# Mutating a nanobody against phosphoglycolate phosphatase

The target was phosphoglycolate phosphatase from Bacillota, although the sequence used may be only one domain of it.

Target sequence: MKHIIFDFDGTLADSTAVFASAWNTLAQKYKFKGIELKEIDTLKKLSISERSKLFDFPMYKLPMILPQFYKLYRQSLNDVHLFEGMKELLIEIDKRGYKILIISSNSKENILEFLKMNGIHCVADVLCSNRIFGKDKVMKKFLKEANVDSSNVVYIGDEQRDIVACKKAGIPIIWVEWGYDAKEVVQNDEPEYSVSTPQEILEII

The site comprised the target's C-terminal strand and helix, along with neighboring strands and loops. It mixed hydrophobic side chains with several glutamates. The binder was a 115-residue nanobody.

Starting sequence: QLQLVESGGGLVQAGGSMRLSCAASRNLRFGPMGWHRQAPGKQRELVAKIVQYKTDYADSVKGRFTISRDNTKNTVYLQMNSLKVEDTAVYYCAAKLGRFSPLYWGQGTQVTVSS

Here is the predicted structure of the unmutated complex.
């Protein structure tokens, strides 16, 4: 069985406006620097470390605000949209007999509600990382429990941390250009594939 | 189904150059394409591979051979420079349609390097 595993935010779902709004609410509450929408393209070209310095927000505080962040995200779930062409892609992947999974740092509840709102029924499971169990460990646990060889899996993600997690788990990655990390951030991490449209994924699998 | 048609082989003197071509019957923009070779009495070995825009070479040919791809012609090339007698082999084009597809092979083309 071939498994196609998607990240959620920045890969399947365009969460940019909701991320910015949730970040700005917390920035005002906890006195760190917010985001202007006109800055988004510049921010995509910065590493997580560089963004942390820009926002005057140390990364060790991130786990403290994440539950509040995703609560705000849920309140604005109607403003989260599929990237163009993504629904058609998922339908075609399912039609080919591949098993579709989501592995994400978002909450399972948010993702399941989003899928329901968009009429997406072909996702077999949603597995979420947390503070204790990072994406690489979620991936490794999946491979072991499902008795799936990594040669029968591909991960589709948009961030440098996805590339790092996939390398730790021994899973090949298709990096997508339309997400939250620009090419400049990931070019030295050597993802196995890079695509600029959802339909290009069909040329790889 | 994928068909691979090699061309460009033949006889060349040591120190010379030769270019091999492999035309694919379908677009392989993201699929891996490459060249393997089999010398008499030896196992088939990878010579060069290209995946999307990333290239990889056997140590024995680094700096002498260059793999490239023309996606408008669905063709991969192997430019072989500074040829040595030990480069004498049947050269095979190989490709995949995608990550989960089987490897396809061409019929091979003979390269003979004379001293």
């Amino acid at each position: 069985m071939k498994h196609i595993i998607f990240d959620f935010d920045g890969t399947l779902a365009d969460s940019t406006a909701v991320f910015a709004s949730a970040w700005n609410t917390l920035a005002q509450k906890y006195k760190f620097k917010g985001i202007e929408l006109k800055e988004i393209d510049t921010l995509k070209k910065l590493s997580i470390s560089e963004r942390s310095k820009l926002f005057d927000f140390p990364m060790y505080k991130l786990p403290m605000i994440l539950p509040q962040f995703y609560k705000l995200y849920r309140q604005s779930l109607n403003d989260v949209h599929l990237f163009e062409g993504m629904k058609e892609l998922l339908i075609e992947i399912d039609k080919r007999g591949y098993k579709i999974l989501i592995i994400s740092s978002n909450s399972k509840e948010n993702i399941l509600e989003f899928l329901k709102m968009n009429g997406i029924h072909c996702v077999a499971d949603v597995l979420c990382s947390n503070r204790i169990f990072g994406k690489d460990k979620v991936m490794k646990k999946f491979l072991k429990e499902a008795n799936v060889d990594s040669s029968n899996v591909v991960y589709i993600g948009d961030e440098q941390r996805d590339i790092v997690a996939c390398k730790k788990a021994g899973i090949p990655i298709i990096w997508v250009e339309w997400g939250y990390d620009a090419k400049e951030v990931v070019q030295n991490d050597e993802p196995e594939y890079s695509v600029s449209t959802p339909q290009e994924i069909l040329e790889i699998i | 189904q994928l068909q691979l048609v090699e061309s460009g082989g033949g006889l060349v003197q040591a120190g010379g150059s030769m270019r091999l071509s492999c035309a694919a019957s379908r677009n392989l923009r993201f699929g891996p394409m490459g060249w393997h070779r089999q010398a008499p009495g030896k196992q088939r070995e990878l010579v060069a591979k290209i995946v999307q825009y990333k290239t990889d070479y056997a140590d024995s040919v680094k700096g002498r051979f260059t793999i490239s791809r023309d996606n408008t012609k669905n063709t991969v090339y192997l430019q072989m420079n500074s040829l040595k007698v030990e480069d004498t082999a049947v050269y095979y084009c190989a490709a995949k349609l995608g990550r989960f597809s089987p490897l396809y092979w061409g019929q091979g083309t003979q390269v003979t390097v004379s001293s």

All structures and binding effects described here were computed, not measured. Each variant was built from and compared with the parent sequence, meaning the best design up to that point. Residues are numbered sequentially along each chain, without an antibody numbering scheme.

## Phe100His

Phe100His, in the binding loop CDR3, was predicted to be severely damaging. The parent's phenylalanine sat in a pocket formed by target Lys2, Ile4, Tyr98, Asn152, Val153, Val154 and Ile205. The variant could not be placed reliably on the target. Histidine's smaller, more polar ring probably suited this largely hydrophobic lining poorly.

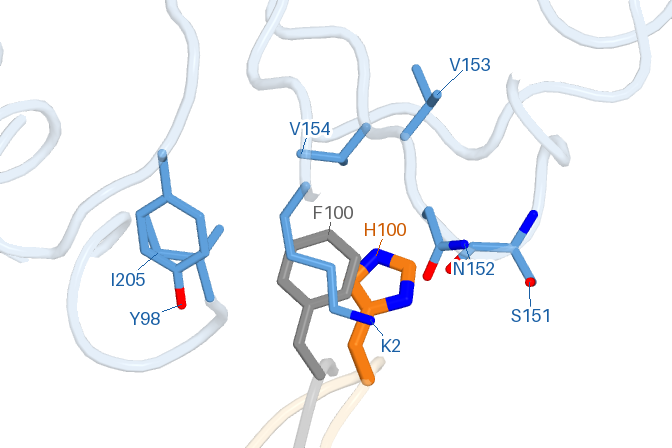
Phe100His is overlaid on the parent's pose, with the old side chain in gray, the new one in orange and target residues including Tyr98 and Val154 in blue. Throughout, dashed lines are the polar contacts of just the one model drawn; some don't hold up in repeat predictions, and the text doesn't count them.

## Phe30Ser and Lys54His

Combining Phe30Ser in CDR1 with Lys54His in CDR2 gave a large predicted loss. Binder Phe30 had rested against target Val195, Glu200, Glu203 and Ile204, whereas Lys54 only grazed target Glu190 and Pro191. No dependable binding geometry emerged. Removing the aromatic ring seemed the likelier cause, but the two effects were not separated.

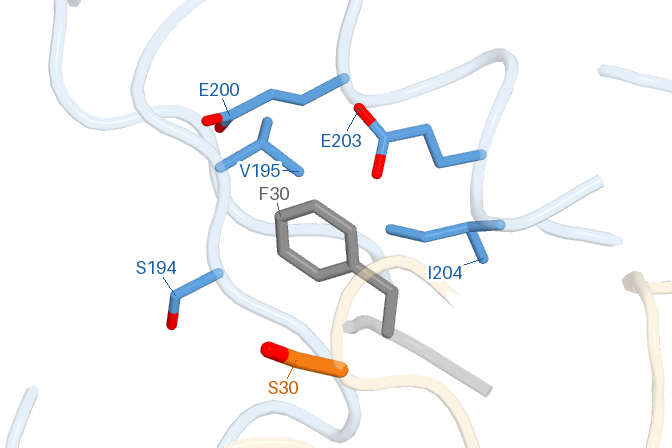
Phe30Ser is superimposed on the parent's pose beside target Val195, Glu200, Glu203 and Ile204.

## Lys54Trp

Lys54Trp alone was computed to be unfavorable. Although the lysine made little contact with target Glu190 and Pro191, replacing it left the binder's placement uncertain. The indole may have been too bulky for this edge of the site.

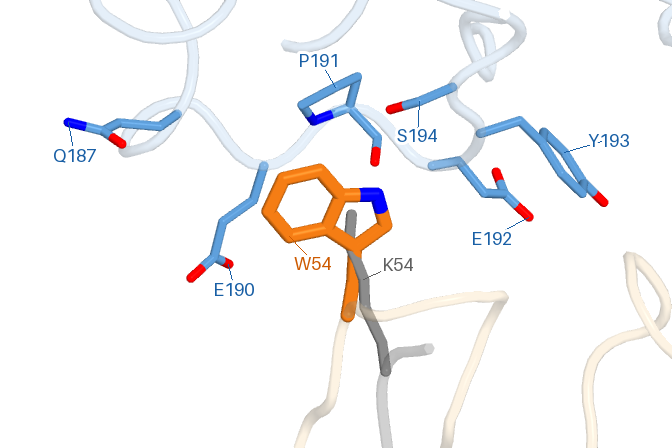
Lys54Trp is shown with target Gln187, Glu190, Pro191 and Glu192.

## Arg29Asn and Phe30Tyr

The CDR1 pair Arg29Asn and Phe30Tyr was predicted to be damaging. Binder Arg29 had formed salt bridges with target Glu200 and Glu203, on the same helix that Phe30 covered. Asparagine removed the positive charge and tyrosine added a hydroxyl to the ring. Either could have hurt, and there was no trustworthy model of the complex to inspect.

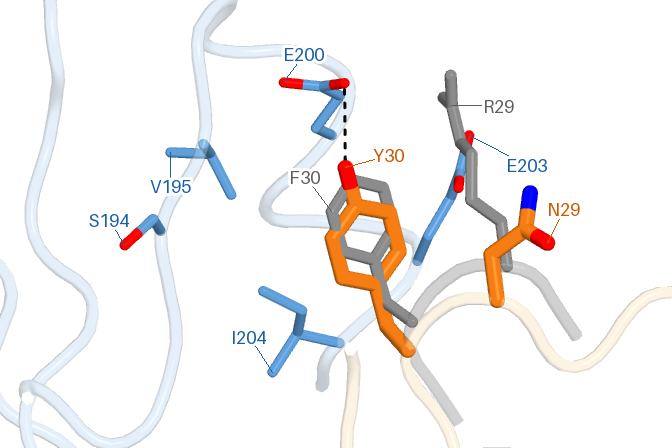
Arg29Asn and Phe30Tyr appear with target Glu200, Glu203 and Ile204.

## Phe100Asn

A large predicted loss followed Phe100Asn. The ring that had filled the pocket around target Ile4, Tyr98 and Val153 was gone, and the variant had no well-defined bound position. Like the histidine result, this suggested that the pocket needed a large nonpolar occupant.

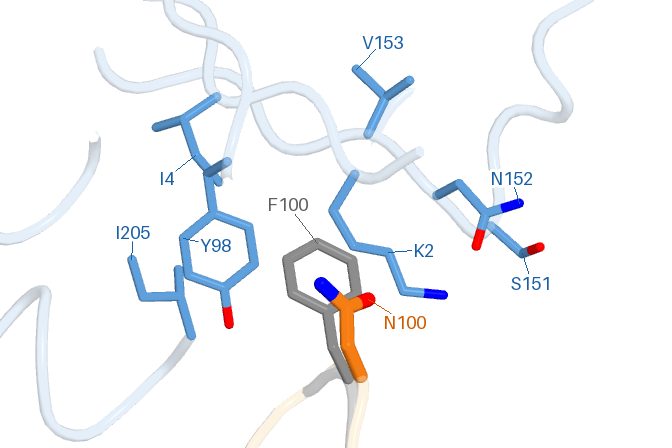
Phe100Asn is laid onto the parent's pose among target Ile4, Tyr98, Val153 and Ile205.

## Lys54Asn and Arg99Trp

Lys54Asn with Arg99Trp in CDR3 was predicted to be tolerated, with no clear change, and was not carried forward. Binder Arg99 had contacted target Pro172 and Ile204 and formed a salt bridge with Glu192. Tryptophan instead lay against target Pro172, Glu192 and Tyr193, keeping the backbone-to-backbone hydrogen bond with Ile204. Binder Asn54 gained a hydrogen bond to the backbone of target Pro191. These new contacts may have offset the lost salt bridge.

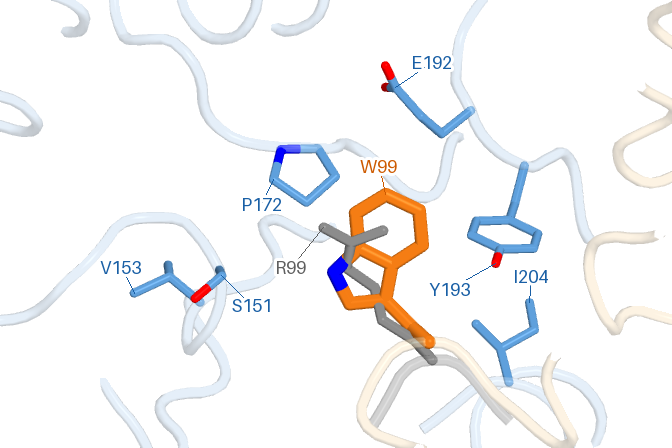
Arg99Trp is shown beside target Pro172, Glu192, Tyr193 and Ile204.

## Gln52Tyr and Lys54Leu

Two CDR2 mutations, Gln52Tyr and Lys54Leu, were together computed to be strongly unfavorable. Binder Gln52 had hydrogen-bonded to the backbone of target Ser194, and Lys54 had lain near target Glu190. The variant yielded no convincing complex. A rigid tyrosine perhaps could not reproduce glutamine's bond to the strand, though the leucine may also have contributed.

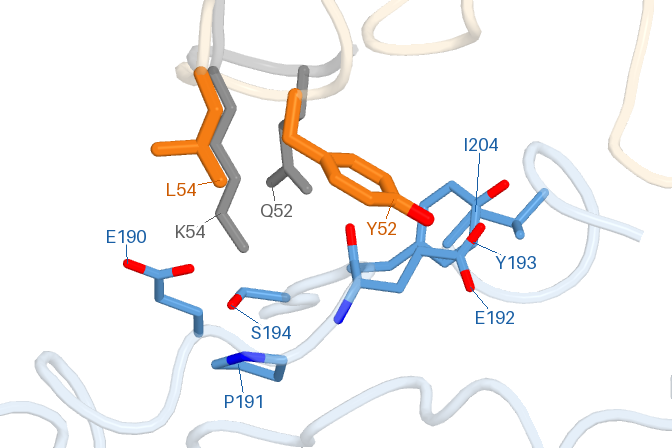
Gln52Tyr and Lys54Leu are overlaid on the parent's pose near target Glu190, Pro191 and Ser194.

## Val51Ile and Gly98Arg

Val51Ile in CDR2 with Gly98Arg in CDR3 was predicted to be advantageous, and this variant became the parent sequence. Isoleucine kept valine's contact with target Tyr193 and also reached Glu192. Where glycine had only brushed the target, arginine lay along Glu203, Ile204 and Ile205.

There were apparent costs: binder Arg98 approached the likewise positive target Arg96, and binder Arg29 lost its salt bridge to target Glu203. Added packing from one or both mutations presumably outweighed them.

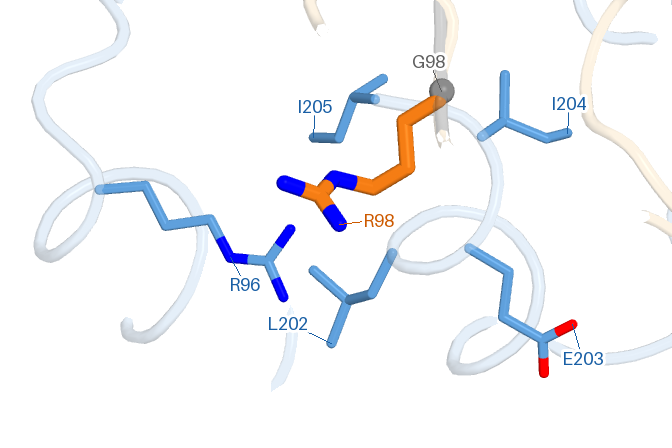
Gly98Arg is drawn with target Arg96, Glu203, Ile204 and Ile205.

## Ile51His and Phe100Met

Ile51His plus Phe100Met produced a large predicted loss. Isoleucine had contacted target Glu192 and Tyr193, and phenylalanine had occupied the pocket by target Tyr98, but their replacements could not be positioned with confidence. Flexible methionine may have filled the pocket less well than a flat ring, while histidine brought polarity to a packing contact.

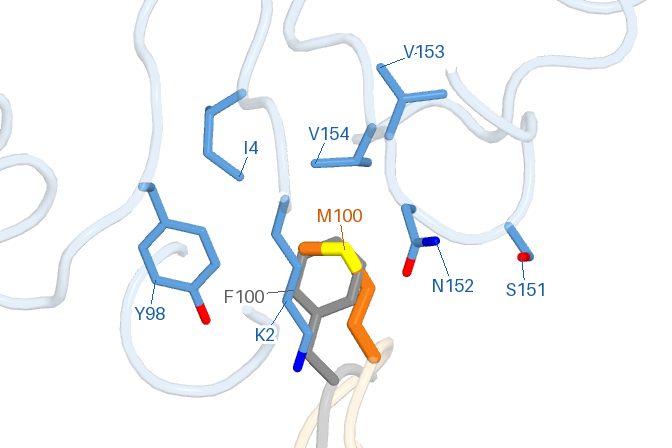
Phe100Met is shown among target Lys2, Ile4, Tyr98 and Val153.

## Arg29Val and Pro32Glu

In CDR1, Arg29Val with Pro32Glu was computed to be roughly neutral, so the parent sequence was kept. Valine gave up arginine's salt bridge with target Glu200, and glutamate lost proline's marginal contact with target Tyr193. Neither new residue engaged the target consistently. Either the salt bridge mattered little or the two mutations offset each other.

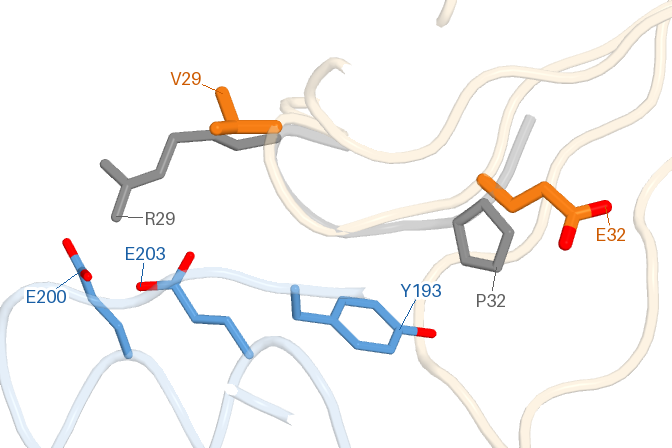
Arg29Val and Pro32Glu appear with target Tyr193, Glu200 and Glu203.

## Leu97Pro and Arg99Ile

The CDR3 mutations Leu97Pro and Arg99Ile brought a predicted gain, and both were carried forward. Isoleucine lost the salt bridge to target Glu192 but added Val154 and Ile205 to the existing contacts with Pro172, Tyr193 and Ile204. The backbone hydrogen bond with target Ile204 remained. A branched hydrocarbon plausibly suited this nonpolar patch, while proline, which like leucine made only glancing contact, may have stiffened the loop.

Elsewhere, binder Pro32, Tyr53 and Lys54 settled against target Tyr193, Lys183 and Glu190, respectively. Binder Ile51 lost its packing with target Tyr193, as did binder Arg98 with target Glu203 and Ile205.

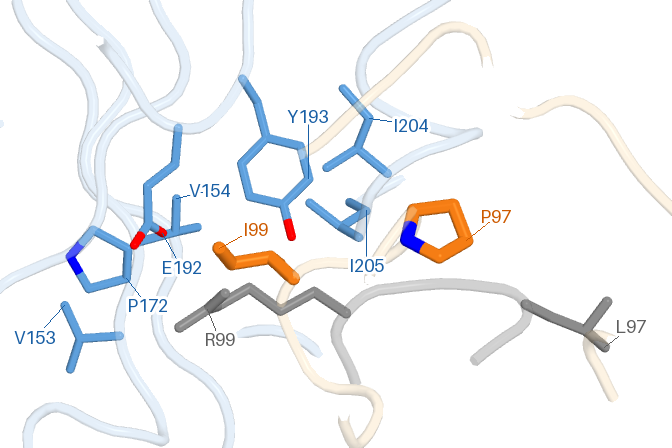
Leu97Pro and Arg99Ile are shown with target Val154, Pro172, Tyr193, Ile204 and Ile205.

## Pro32Glu

On its own in this new background, Pro32Glu was computed to be favorable and entered the parent sequence. Proline had rested on target Tyr193, whereas glutamate made no persistent target contact. Binder Ile51 regained target Tyr193, and binder Arg98 regained target Ile205.

Meanwhile, binder Tyr53 left target Lys183, binder Lys54 lost a salt bridge to target Glu190, and a backbone hydrogen bond between binder Lys96 and target Tyr193 disappeared. These mixed changes did not explain the gain.

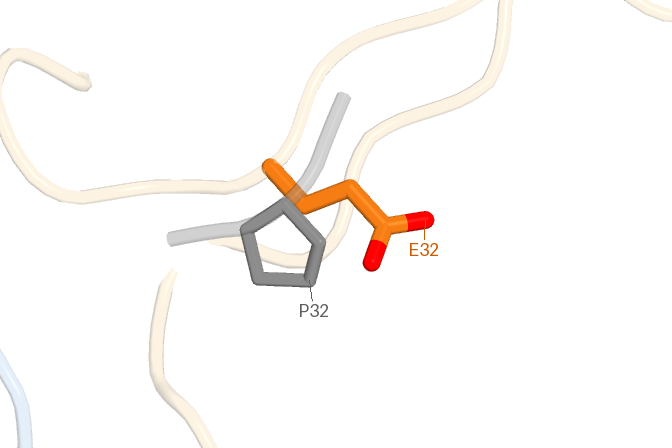
Pro32Glu is shown with the old binder laid onto the new pose and no target residue near enough to draw.

## Phe30Trp and Gln52Trp

Introducing Phe30Trp and Gln52Trp was predicted to be highly damaging. Binder Trp30 still covered target Glu200, Glu203 and Ile204 and added a hydrogen bond to the Ser194 backbone. Binder Trp52 lost glutamine's bond to that same residue and scarcely reached it. That loss, or the difficulty of fitting two bulky rings, may have been responsible.

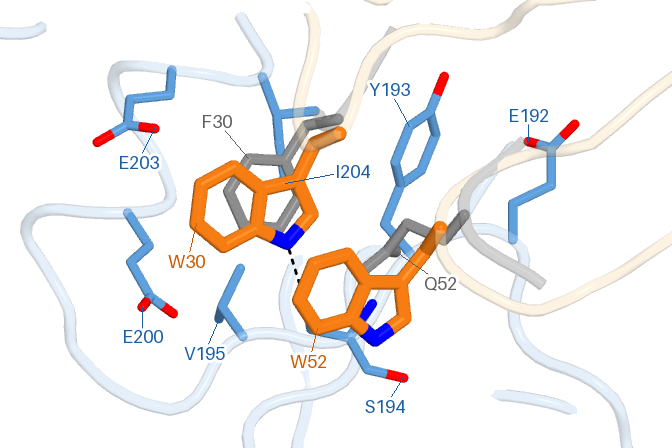
Phe30Trp and Gln52Trp are drawn beside target Ser194, Glu200, Glu203 and Ile204.

## Arg29Ala and Phe30Thr

Arg29Ala with Phe30Thr led to a large predicted loss. In this parent, binder Arg29 again bridged target Glu200 and Glu203, but alanine had no lasting contact. Threonine retained only target Glu203 from the ring's partners, losing Glu200 and Ile204. Shortening both side chains probably removed much of CDR1's hold on the helix.

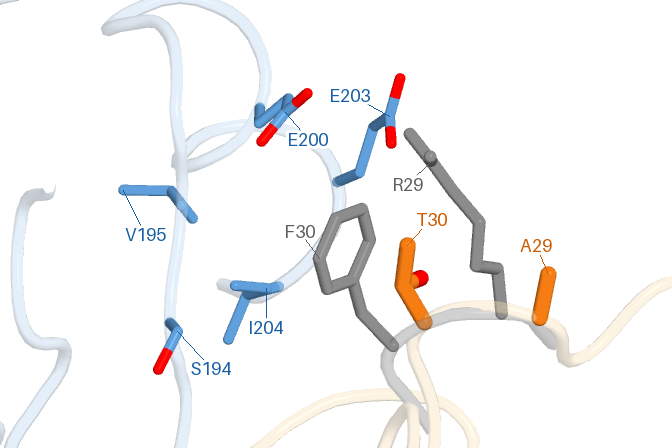
Arg29Ala and Phe30Thr are shown with target Val195, Glu200, Glu203 and Ile204.

## Ile51Val and Arg98Trp

The reversion Ile51Val, paired with Arg98Trp, was computed to be very unfavorable. Valine still contacted target Tyr193. Tryptophan kept arginine's contacts with target Ile204 and Ile205 and even removed the positive charge near target Arg96. The contacts therefore offered no explanation, and neither mutation could be singled out.

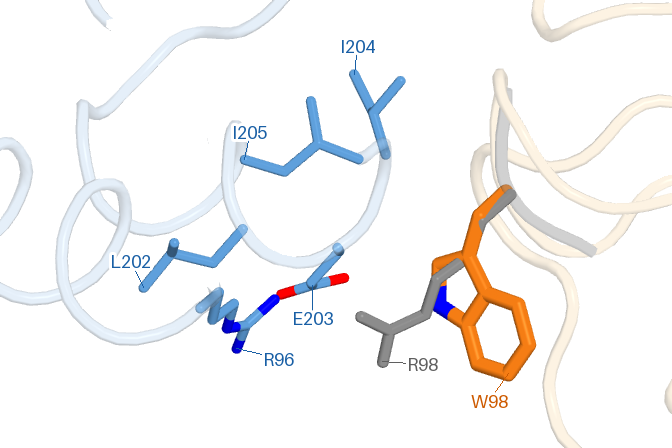
Arg98Trp appears next to target Arg96, Ile204 and Ile205.

## Phe30Tyr and Phe100Tyr

Adding two hydroxyls through Phe30Tyr and Phe100Tyr was predicted to be severely damaging. Binder Tyr30 preserved the helix contacts and hydrogen-bonded to target Glu200. Binder Tyr100 formed hydrogen bonds to the backbone of target His3, Asn152 and Val154, but lost packing against Ile4, Val153 and Val154. The new bonds may not have repaid the cost of stripping water from the hydroxyls and giving up hydrophobic contact.

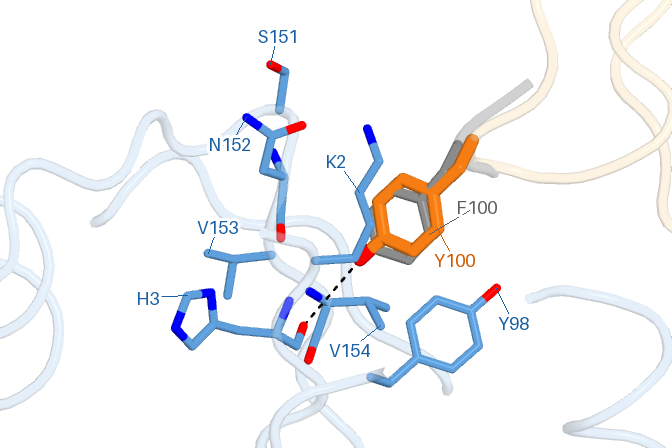
Phe100Tyr is shown among target His3, Tyr98, Asn152 and Val154.

## Phe30Tyr and Gln52Asp

Pairing Phe30Tyr with Gln52Asp gave a predicted loss. Tyrosine again added a hydrogen bond to target Glu200, while aspartate lost glutamine's bond to target Ser194 and found no stable partner. Aspartate is shorter, lacks a side-chain hydrogen-bond donor and is negatively charged, all plausible drawbacks on this acidic surface, although the tyrosine may have shared the blame.

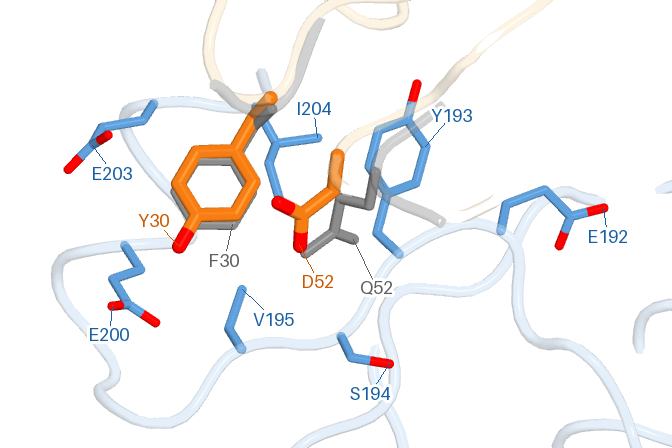
Phe30Tyr and Gln52Asp are drawn with target Glu192, Ser194, Glu200 and Ile204.

## Ile51Arg and Ile99Phe

Ile51Arg combined with Ile99Phe was computed to be strongly unfavorable. Arginine lost the packing against target Tyr193 and only skimmed Glu192. Phenylalanine kept the backbone bond with target Ile204 but traded Val154 and Ile205 for Ser151. Binder Arg98 and Phe100 picked up target Glu203 and Ile205, respectively, which apparently did not compensate for the hydrophobic contacts lost at the mutated positions.

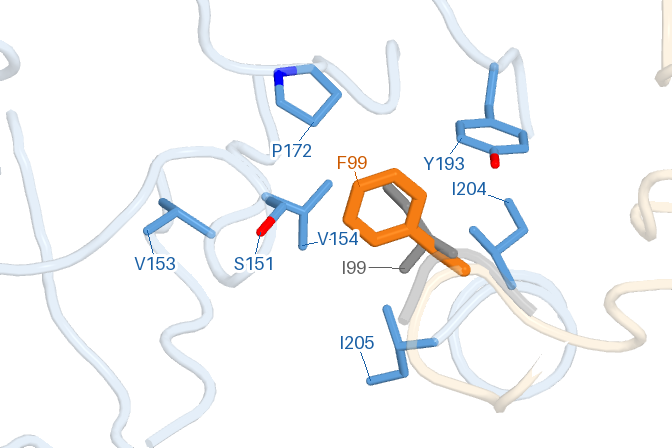
Ile99Phe is shown with target Ser151, Val154, Pro172, Tyr193 and Ile205.

## The design with Pro32Glu, Val51Ile, Leu97Pro, Gly98Arg and Arg99Ile

The best design carried these five mutations and represented a large predicted gain over the starting nanobody. Its interface was modelled with confidence.

Final sequence: QLQLVESGGGLVQAGGSMRLSCAASRNLRFGEMGWHRQAPGKQRELVAKIIQYKTDYADSVKGRFTISRDNTKNTVYLQMNSLKVEDTAVYYCAAKPRIFSPLYWGQGTQVTVSS

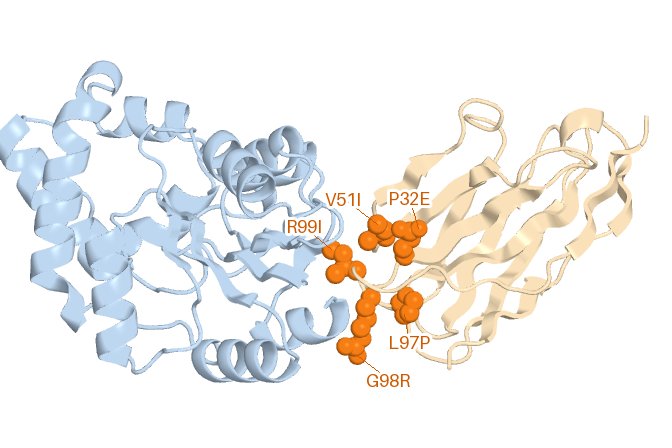
The whole final complex shows the target in pale blue, the binder in pale orange and the side chains that differ from the start as orange spheres.

## What the predictions favored at this site

The predictions favored a hydrophobic core supplied by CDR3. Binder Phe100 filled the pocket around target Ile4, Tyr98, Val153 and Val154. Beside it, a branched Ile99 covered target Pro172, Tyr193 and the terminal isoleucines while its backbone bonded to Ile204. Around this core, the preferred binder had a plain phenyl ring at position 30 against the target helix, an aliphatic Ile51 on target Tyr193, and Gln52 reaching the backbone of target Ser194.

Binder Pro97 and Arg98 belonged to the favored combination, although, like Ile51 and Ile99, they were introduced only in pairs. Binder Glu32 was favorable without steady target contact. Binder Arg29 complemented the helix glutamates but appeared replaceable in one pairing.

The predictions argued most directly against polar residues at binder position 100 and tryptophan at 54. Every variant that replaced Phe30 or Gln52, or put a polar residue at 51, also showed a predicted loss, always alongside a second mutation. Overall, well-fitted nonpolar packing appeared to count for more at this site than extra hydrogen bonds or bulk.